# Designing a minibinder for a pentapeptide repeat protein

The surface this binder covers runs across neighbouring strands and loops of a cyanobacterial pentapeptide repeat-containing protein. It mixes small and hydrophobic residues with acidic and basic side chains. The binder, 85 residues long, meets it mainly with its second and third helices.

Target sequence: MDVEEFFRRYEAGERDFSGVDLSGANLEGVVLEDVNFVGADLSGASLCEASLNRVDLSKAELSGASFSEAGLVEVNLTGAILTNTFFGEPCMRRVNLTRVDLSEVNILWIENERRIKGIILCDTTMPDGTIRNDHCI

Starting binder: MSKREELMELFRELKRAIRKQNSEEALEILREIRRILFEMDGEDAERIFLEVSQLAYEIRRNGITPENREELLETVQEIMEELSQ

The two are predicted to dock like this:
Amino acid sequence: MDVEEFFRRYEAGERDFSGVDLSGANLEGVVLEDVNFVGADLSGASLCEASLNRVDLSKAELSGASFSEAGLVEVNLTGAILTNTFFGEPCMRRVNLTRVDLSEVNILWIENERRIKGIILCDTTMPDGTIRNDHCI
Amino acid sequence: MSKREELMELFRELKRAIRKQNSEEALEILREIRRILFEMDGEDAERIFLEVSQLAYEIRRNGITPENREELLETVQEIMEELSQ
């Protein structure tokens, strides 16, 4: 799906984009609310300076994607593939990182409590290689 | 200076950038505003963060033109009024 078609459908009220192919898409600065991206292919996409609110990215392919300066609020990343994903200085509040492997993500930001609040760690491989299970239910 | 006072100053600077139709300056100011809002607690701050983000997206996509300038200024003023409550 090309970016112009995605925006047209989103502006028309569509919210279910599960399994969509948006690989390499330029989504810089977009503001998205209540979107289902379960299993979507966003590999290599740019989400720099995006604002995602109540977005389900579980099992999404995010390899090589960029979230530099993005704001993520109530975002589900359960089981998402983050190989070589670049976060820069993201802002995260209430983000679910269950079963996410962060060991190959070059990030030092995960410990920044001013920008990262209320994340869920369950079976999460941290950048130092340890596995966190702080918030398993 | 409180975060609310700092934001109000930045919004006034944003209005000046919009009046000059300086999209690059406006976007830089909006990035700073977004950062401060994200560090604030409360549902009001989260709502205003989204409003500011939508304003930034509009400017990034369409620029600041004679045709949209007054509408953009009106939007900023409405946000400032929300922040003052």

All structures and binding effects here come from computation, not from measurement. Each round makes replacements in the binder and compares the result with the baseline, the best design so far, which at first is the starting binder.

## Round 1: E43K

Problem: What does E43K, a charge reversal in helix 3, do to the modelled interaction?

Solution: It stays about the same. Binder Glu43 has no steady contact with the target. Lysine forms a salt bridge with target Glu74 but also sits near the positive Arg94, so attraction and repulsion may cancel. The baseline is unchanged.

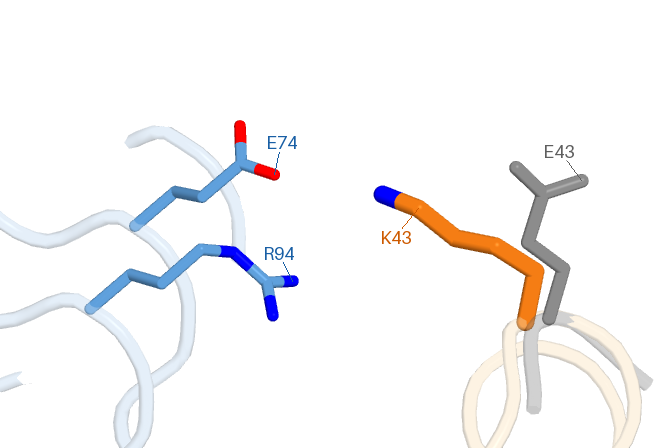
E43K with target Glu74 and Arg94, with the old side chain in gray, the new one in orange and target residues in blue. Only one of the repeated predictions is pictured each time, with dashes for its possible hydrogen bonds; only those that persist from model to model count as bonds in the text.

## Round 2: R34M+F38Q

Problem: How does the design fare with R34M+F38Q, both in helix 2?

Solution: The modelled interaction gets far weaker. In the baseline, binder Arg34 hydrogen-bonds to target Ser51 and the backbone of Ala50 and Glu69. Binder Phe38 rests against target Val73, Cys91, Met92 and Arg93. The variant cannot be placed reliably on the target, and either replacement could be responsible. Neither is kept.

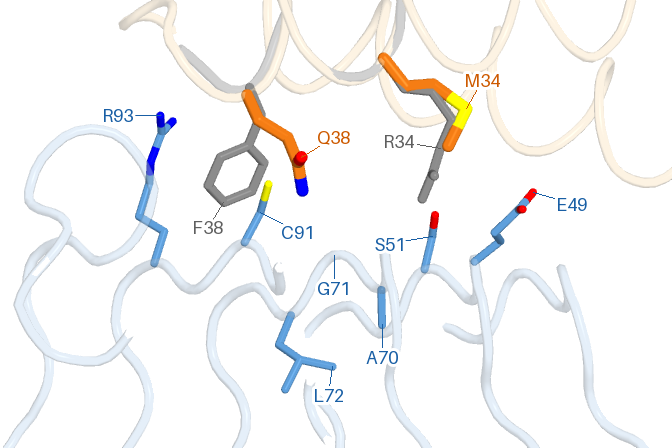
R34M+F38Q laid onto the baseline's pose, near target Glu49, Ser51, Cys91 and Arg93.

## Round 3: F38Y

Problem: F38Y adds a hydroxyl to a ring in helix 2. What follows?

Solution: This is expected to hurt. Tyrosine keeps the backbone hydrogen bond to target Arg93 and adds one to the Glu69 backbone, but its packing shifts to Gly71 and Cys91, away from Val73 and Met92. The new bond apparently does not pay for fitting a larger, more polar group here. Phenylalanine stays.

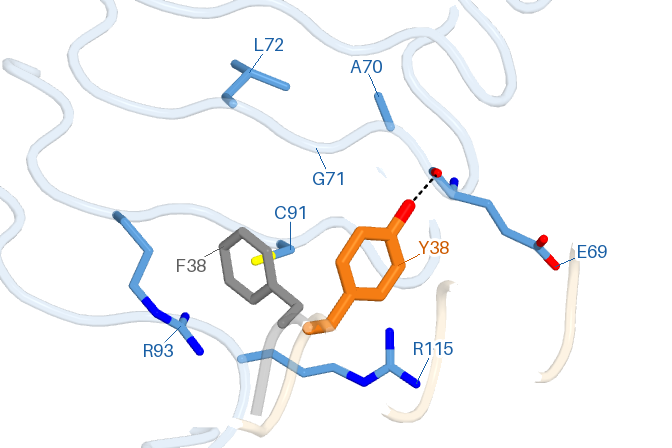
F38Y among target Glu69, Gly71, Cys91 and Arg93.

## Round 4: Q54D

Problem: What is the effect of Q54D, which puts a short acid in helix 3?

Solution: The modelled interaction weakens. Both side chains lie against target Val31, so the contacts alone do not explain the loss. The negative charge may be unwelcome, and aspartate is generally less suited to a helix than glutamine. The replacement is dropped.

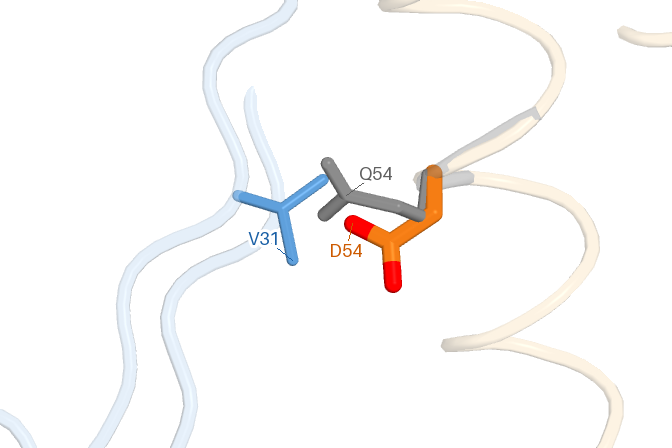
Q54D beside target Val31.

## Round 5: F38N+E39R

Problem: How does F38N+E39R, at the end of helix 2, compare with the baseline?

Solution: The pair is expected to hurt. Asparagine keeps the backbone bond to target Arg93, but of the ring's packing partners only Cys91 remains. Binder Glu39 forms a salt bridge with target Arg114, whereas arginine merely grazes Arg114 and Arg115. Binder Arg34 and Ser53 also lose their hydrogen bonds to target Ser51. Reduced packing and reversed charge may both contribute, and the pair is discarded.

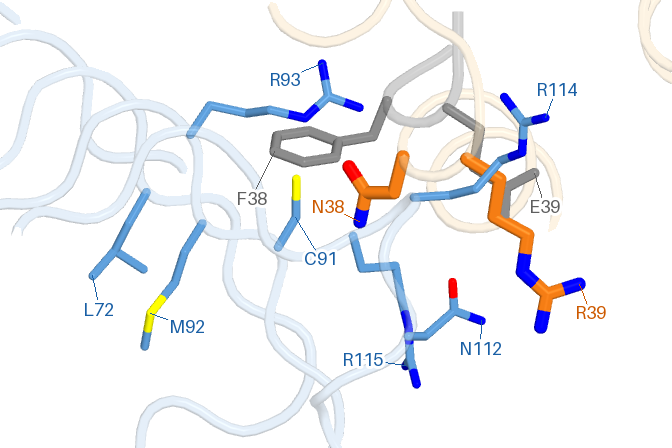
F38N+E39R near target Cys91, Arg93, Arg114 and Arg115.

## Round 6: R34M+Y57V

Problem: R34M+Y57V changes helix 2 and helix 3 together. What is the result?

Solution: The modelled interaction becomes much weaker, and no dependable binding arrangement emerges. Methionine lacks the hydrogen-bonding tip of binder Arg34, and valine is much shorter than Tyr57, which lies against target Gly29 and Val30. Sharing R34M with round 2 casts suspicion on position 34 without isolating it. The baseline stands.

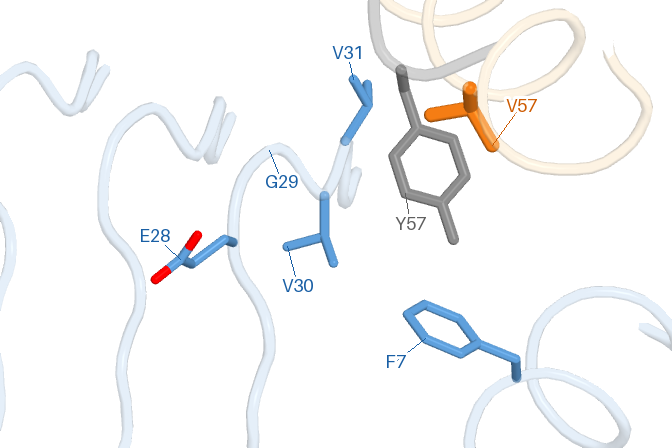
Y57V near target Gly29, Val30 and Val31.

## Round 7: R34L

Problem: What happens with R34L alone, in helix 2?

Solution: It is expected to hurt badly. The binder's position on the target again becomes uncertain, this time through a single replacement. Arginine can donate hydrogen bonds to the exposed backbone of target Ala50 and Glu69, and a leucine side chain cannot. These bonds probably help fix the helix in place, so Arg34 remains.

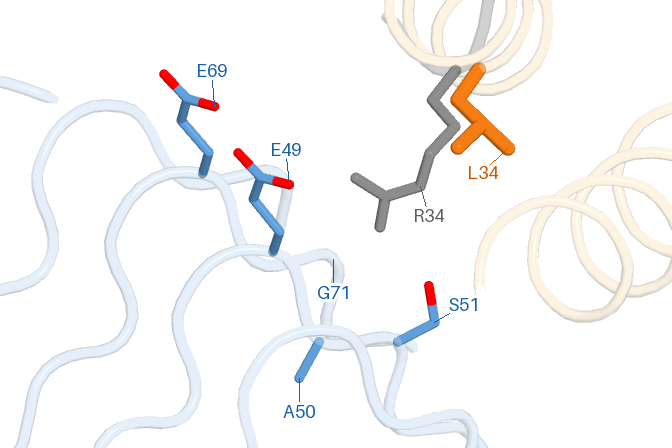
R34L near target Glu49, Ala50, Ser51 and Glu69.

## Round 8: R34T+L50S

Problem: R34T+L50S puts small hydroxyl-bearing residues in helices 2 and 3. How does it fare?

Solution: The modelled interaction weakens sharply, leaving no trustworthy pose. Threonine can hydrogen-bond but is probably too short to reach arginine's partners. Serine removes the bulk that binder Leu50 sets against target Asn53. Losing Arg34 could explain the whole result, so little is learned about position 50. Both replacements are dropped.

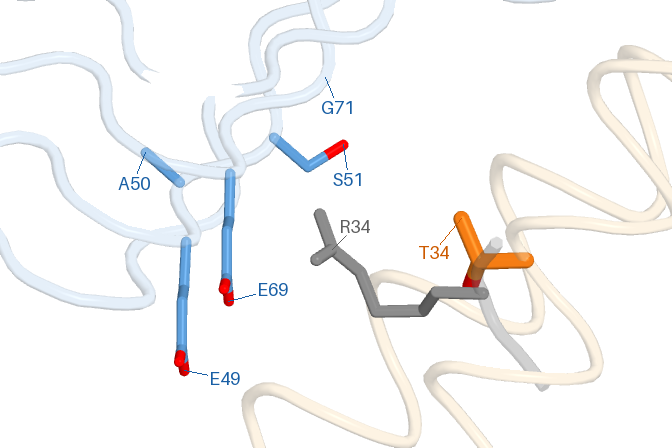
R34T near target Ala50, Ser51 and Glu69.

## Round 9: E39N

Problem: What does E39N, a neutral amide at the end of helix 2, do?

Solution: A large weakening is predicted. Binder Glu39 leans on target Arg114 and pairs with its charge. Asparagine only brushes target Arg93, Arg114, Arg115 and Lys117. Such a basic patch seems to call for an acid, and glutamate is retained.

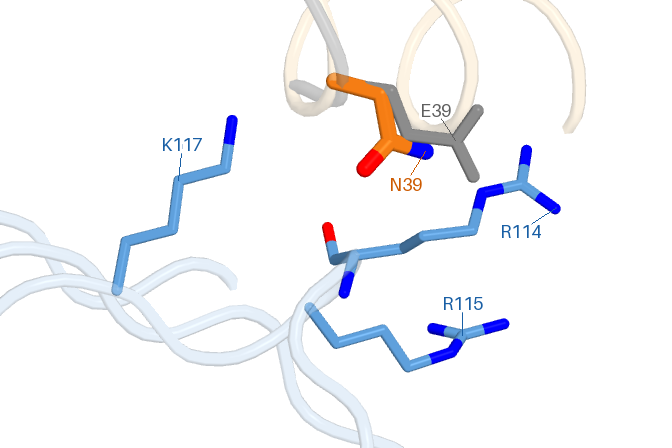
E39N beside target Arg114, Arg115 and Lys117.

## Round 10: R34Y

Problem: How does R34Y, a large aromatic residue in helix 2, compare?

Solution: The modelled interaction is far weaker, and the binder has no well-defined placement. Tyrosine offers length and a hydroxyl, but it is rigid and uncharged. With the other variants at this position, it suggests that the site needs arginine's combination of reach, positive charge and hydrogen-bond donors. The baseline holds.

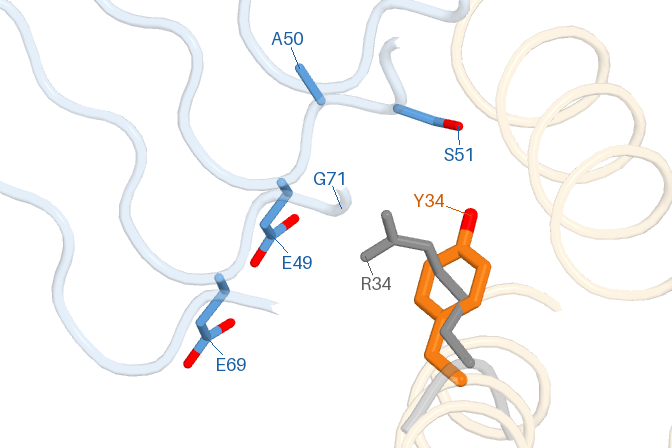
R34Y near target Glu49, Ala50, Ser51 and Glu69.

## Round 11: Q54K

Problem: Q54K puts a long, positive side chain in helix 3. What follows?

Solution: The modelled interaction gets much stronger. Lysine keeps glutamine's contact with target Val31 and adds a salt bridge to Glu33. That nearby acid would also account for aspartate's result in round 4.

The surroundings adjust too. Binder Leu50 now meets target Glu33, and Phe38 gains Glu69 and Arg115 while leaving Val73. Binder Arg34 loses its bond to target Ser51, and Arg35 no longer sits close to the like charge of target Arg115. Q54K enters the baseline.

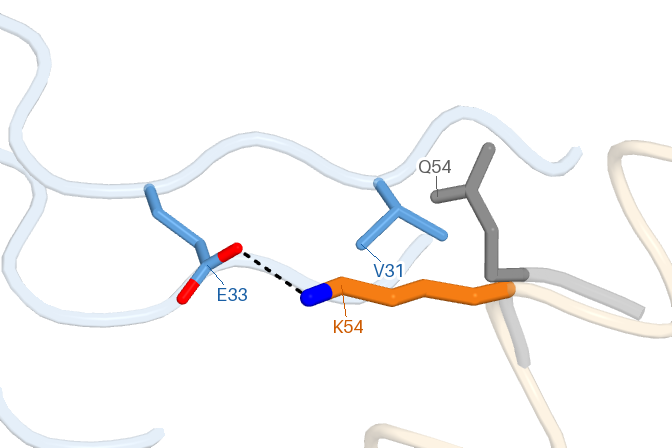
Q54K with target Val31 and Glu33.

## Round 12: E46F

Problem: What is the effect of E46F, an aromatic ring in place of an acid in helix 3?

Solution: It is expected to hurt a great deal. Phenylalanine settles against target Asn53 and Val73 but gives up the salt bridge to Arg94. Binder Met40 loses its backbone bond to target Arg93, and Phe38 loses some packing. Binder Arg31 and Arg34 gain polar contacts with target Glu69 and Ser51, respectively, yet these gains apparently cannot offset the disruption at the basic patch. Glu46 stays.

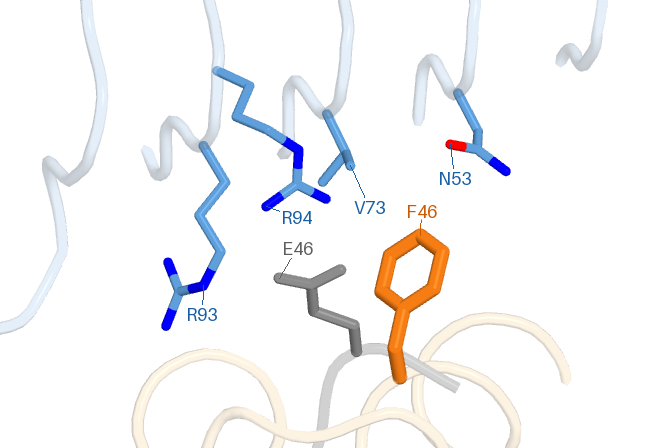
E46F among target Asn53, Val73, Arg93 and Arg94.

## Round 13: Y57Q

Problem: How does the design respond to Y57Q, a flexible amide in place of a ring in helix 3?

Solution: The modelled interaction strengthens. In the baseline, binder Tyr57 rests on target Val30. Glutamine touches both Val30 and Val31 and hydrogen-bonds to the Val31 backbone, while binder Arg34 gains contact with target Glu49. An amide that can engage exposed backbone seems to suit this edge better than a ring. Y57Q is carried forward.

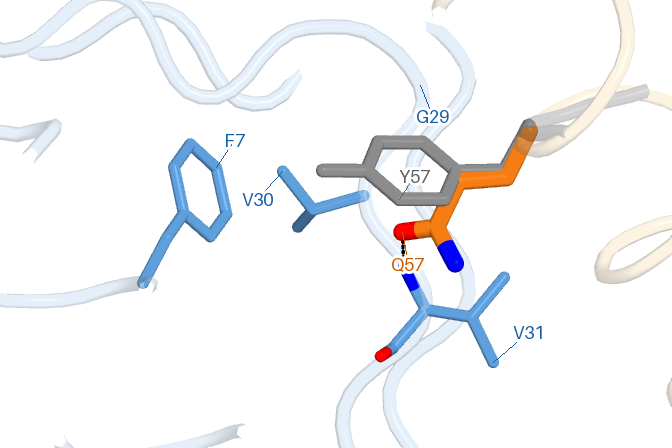
Y57Q beside target Gly29, Val30 and Val31.

## Round 14: F38M+P66D

Problem: What comes of F38M+P66D, in helix 2 and the loop after helix 3?

Solution: The pair is expected to help. Methionine loses the ring's contact with target Gly71 but keeps Glu69, Cys91, Arg115 and the backbone bond to Arg93. Binder Glu39 gains packing against target Arg115. Neither proline nor aspartate at position 66 contacts the target steadily. A flexible hydrophobic side chain may fit better at 38, but an indirect effect of P66D cannot be excluded. Both join the baseline.

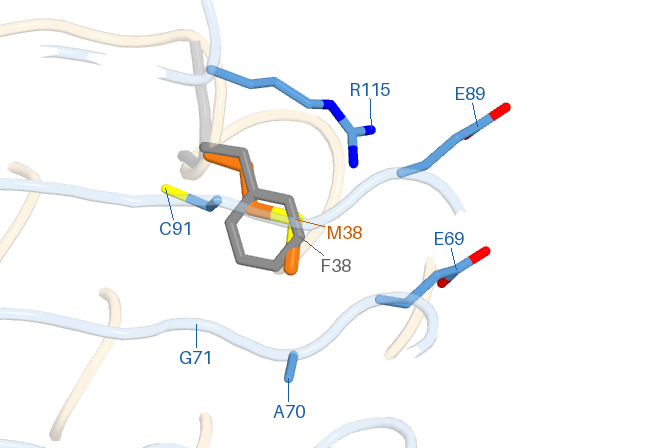
F38M among target Glu69, Gly71, Cys91 and Arg115.

## Round 15: L30A+E39D

Problem: L30A+E39D shortens two side chains in helix 2. What is the outcome?

Solution: The modelled interaction is essentially unchanged. Position 30 has no lasting target contact with either residue. Aspartate at 39 keeps glutamate's packing and salt bridges with target Arg114 and Arg115. Set against the similarly sized asparagine of round 9, this suggests that charge matters more than length. The pair is not adopted.

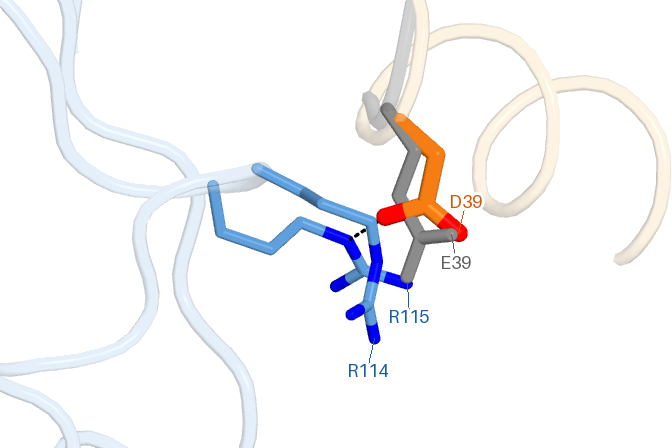
E39D with target Arg114 and Arg115.

## Round 16: S53T

Problem: What does S53T, an extra methyl group in helix 3, do?

Solution: The modelled interaction gets weaker. Binder Ser53 only skims target Val31 and Ser51, whereas threonine presses against both. Binder Gln57 loses its packing and hydrogen bond with target Val31, and Arg61 loses a salt bridge to target Glu11. Binder Lys3 also approaches the like charge of target Arg114. The branched side chain may nudge the helix out of place, so serine remains.

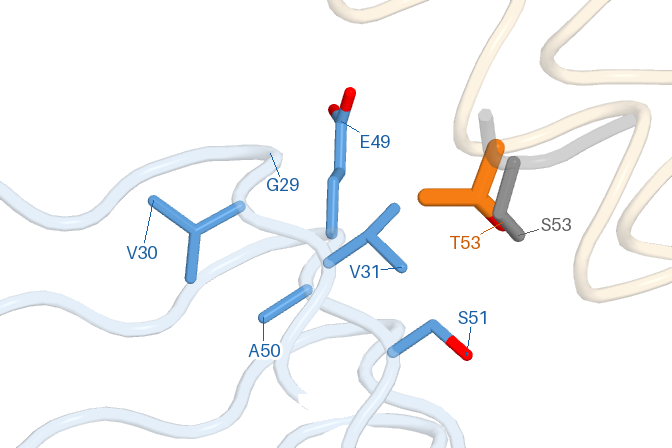
S53T near target Val31 and Ser51.

## Round 17: R4E

Problem: How does R4E, a charge reversal early in helix 1, affect the design?

Solution: It is expected to make little difference. Neither side chain touches the target consistently, so the charge probably lies too far away to matter. The baseline keeps Arg4.

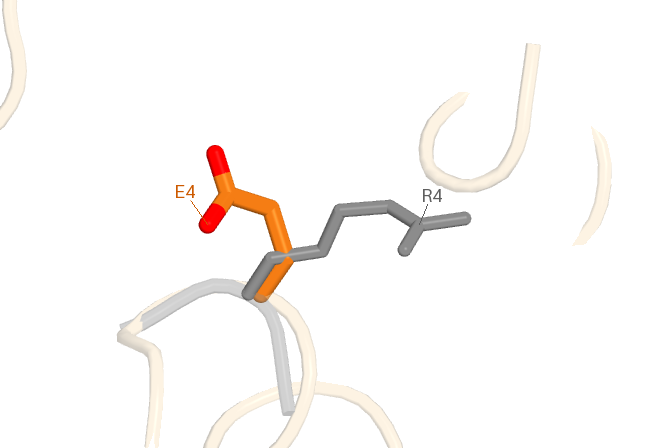
R4E, with no target residue close enough to be drawn.

## Round 18: E9V+E39D

Problem: What results from E9V+E39D, in helices 1 and 2?

Solution: The modelled interaction holds about level. Position 9 makes no steady target contact before or after. Aspartate at 39 packs less against target Arg114 and Arg115 but preserves the salt bridges, again suggesting that either acid serves. Binder Arg35 gains a backbone hydrogen bond with target Arg115, and Arg61 meets target Phe7, without a clear net benefit. The baseline is retained.

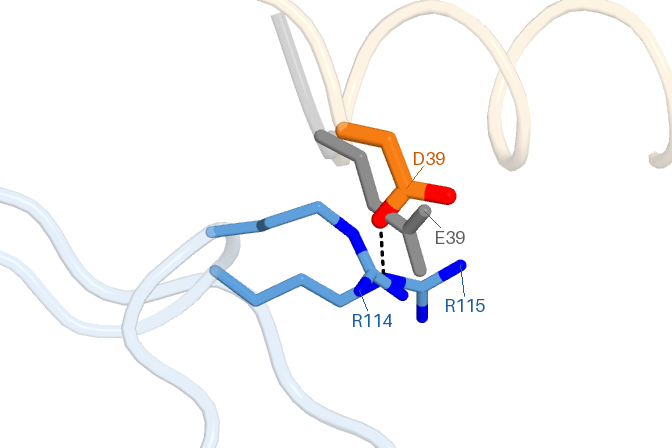
E39D beside target Arg114 and Arg115.

## The final design

The best design is the baseline set in round 14, carrying F38M+Q54K+Y57Q+P66D. Its modelled interaction is far stronger than the starting binder's, and its interface is predicted with confidence.

Final binder: MSKREELMELFRELKRAIRKQNSEEALEILREIRRILMEMDGEDAERIFLEVSKLAQEIRRNGITDENREELLETVQEIMEELSQ

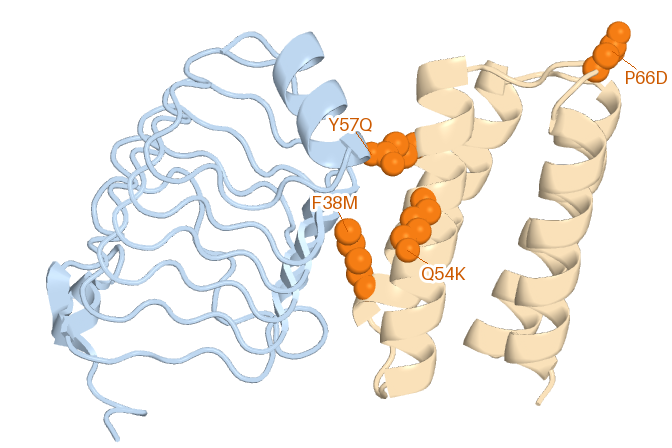
The whole final complex, with the target in pale blue, the binder in pale orange and side chains that differ from the start as orange spheres.

## What this target wants from a binder

On helix 2, the predictions favor arginine at binder position 34, hydrogen-bonding to the backbone of target Glu49, Ala50 and Glu69. Position 38 suits a hydrophobic side chain against target Cys91: phenylalanine, or methionine, which is tested only alongside P66D.

They also favor matching local charge. Facing the target's basic patch, the binder does best with an acid at 39 for Arg114 and Arg115, and glutamate at 46 for Arg94. Facing target Glu33, lysine at 54 gives the largest predicted gain. Nearby, glutamine at 57 engages the Val31 backbone, and a small serine at 53 appears to leave it room.

Binder Arg31, Arg35, Asp41, Arg60 and Arg61 supply further salt bridges, though no round varies them. Replacements at 4, 9, 30 and 43 appear only in variants with little predicted change.

The predictions argue against replacing Arg34, removing the acid at 39 or 46, placing an acid at 54, and adding a hydroxyl to the ring at 38 or a branch at 53. They favor a new contact most when it leaves the neighbouring salt bridges and backbone hydrogen bonds intact.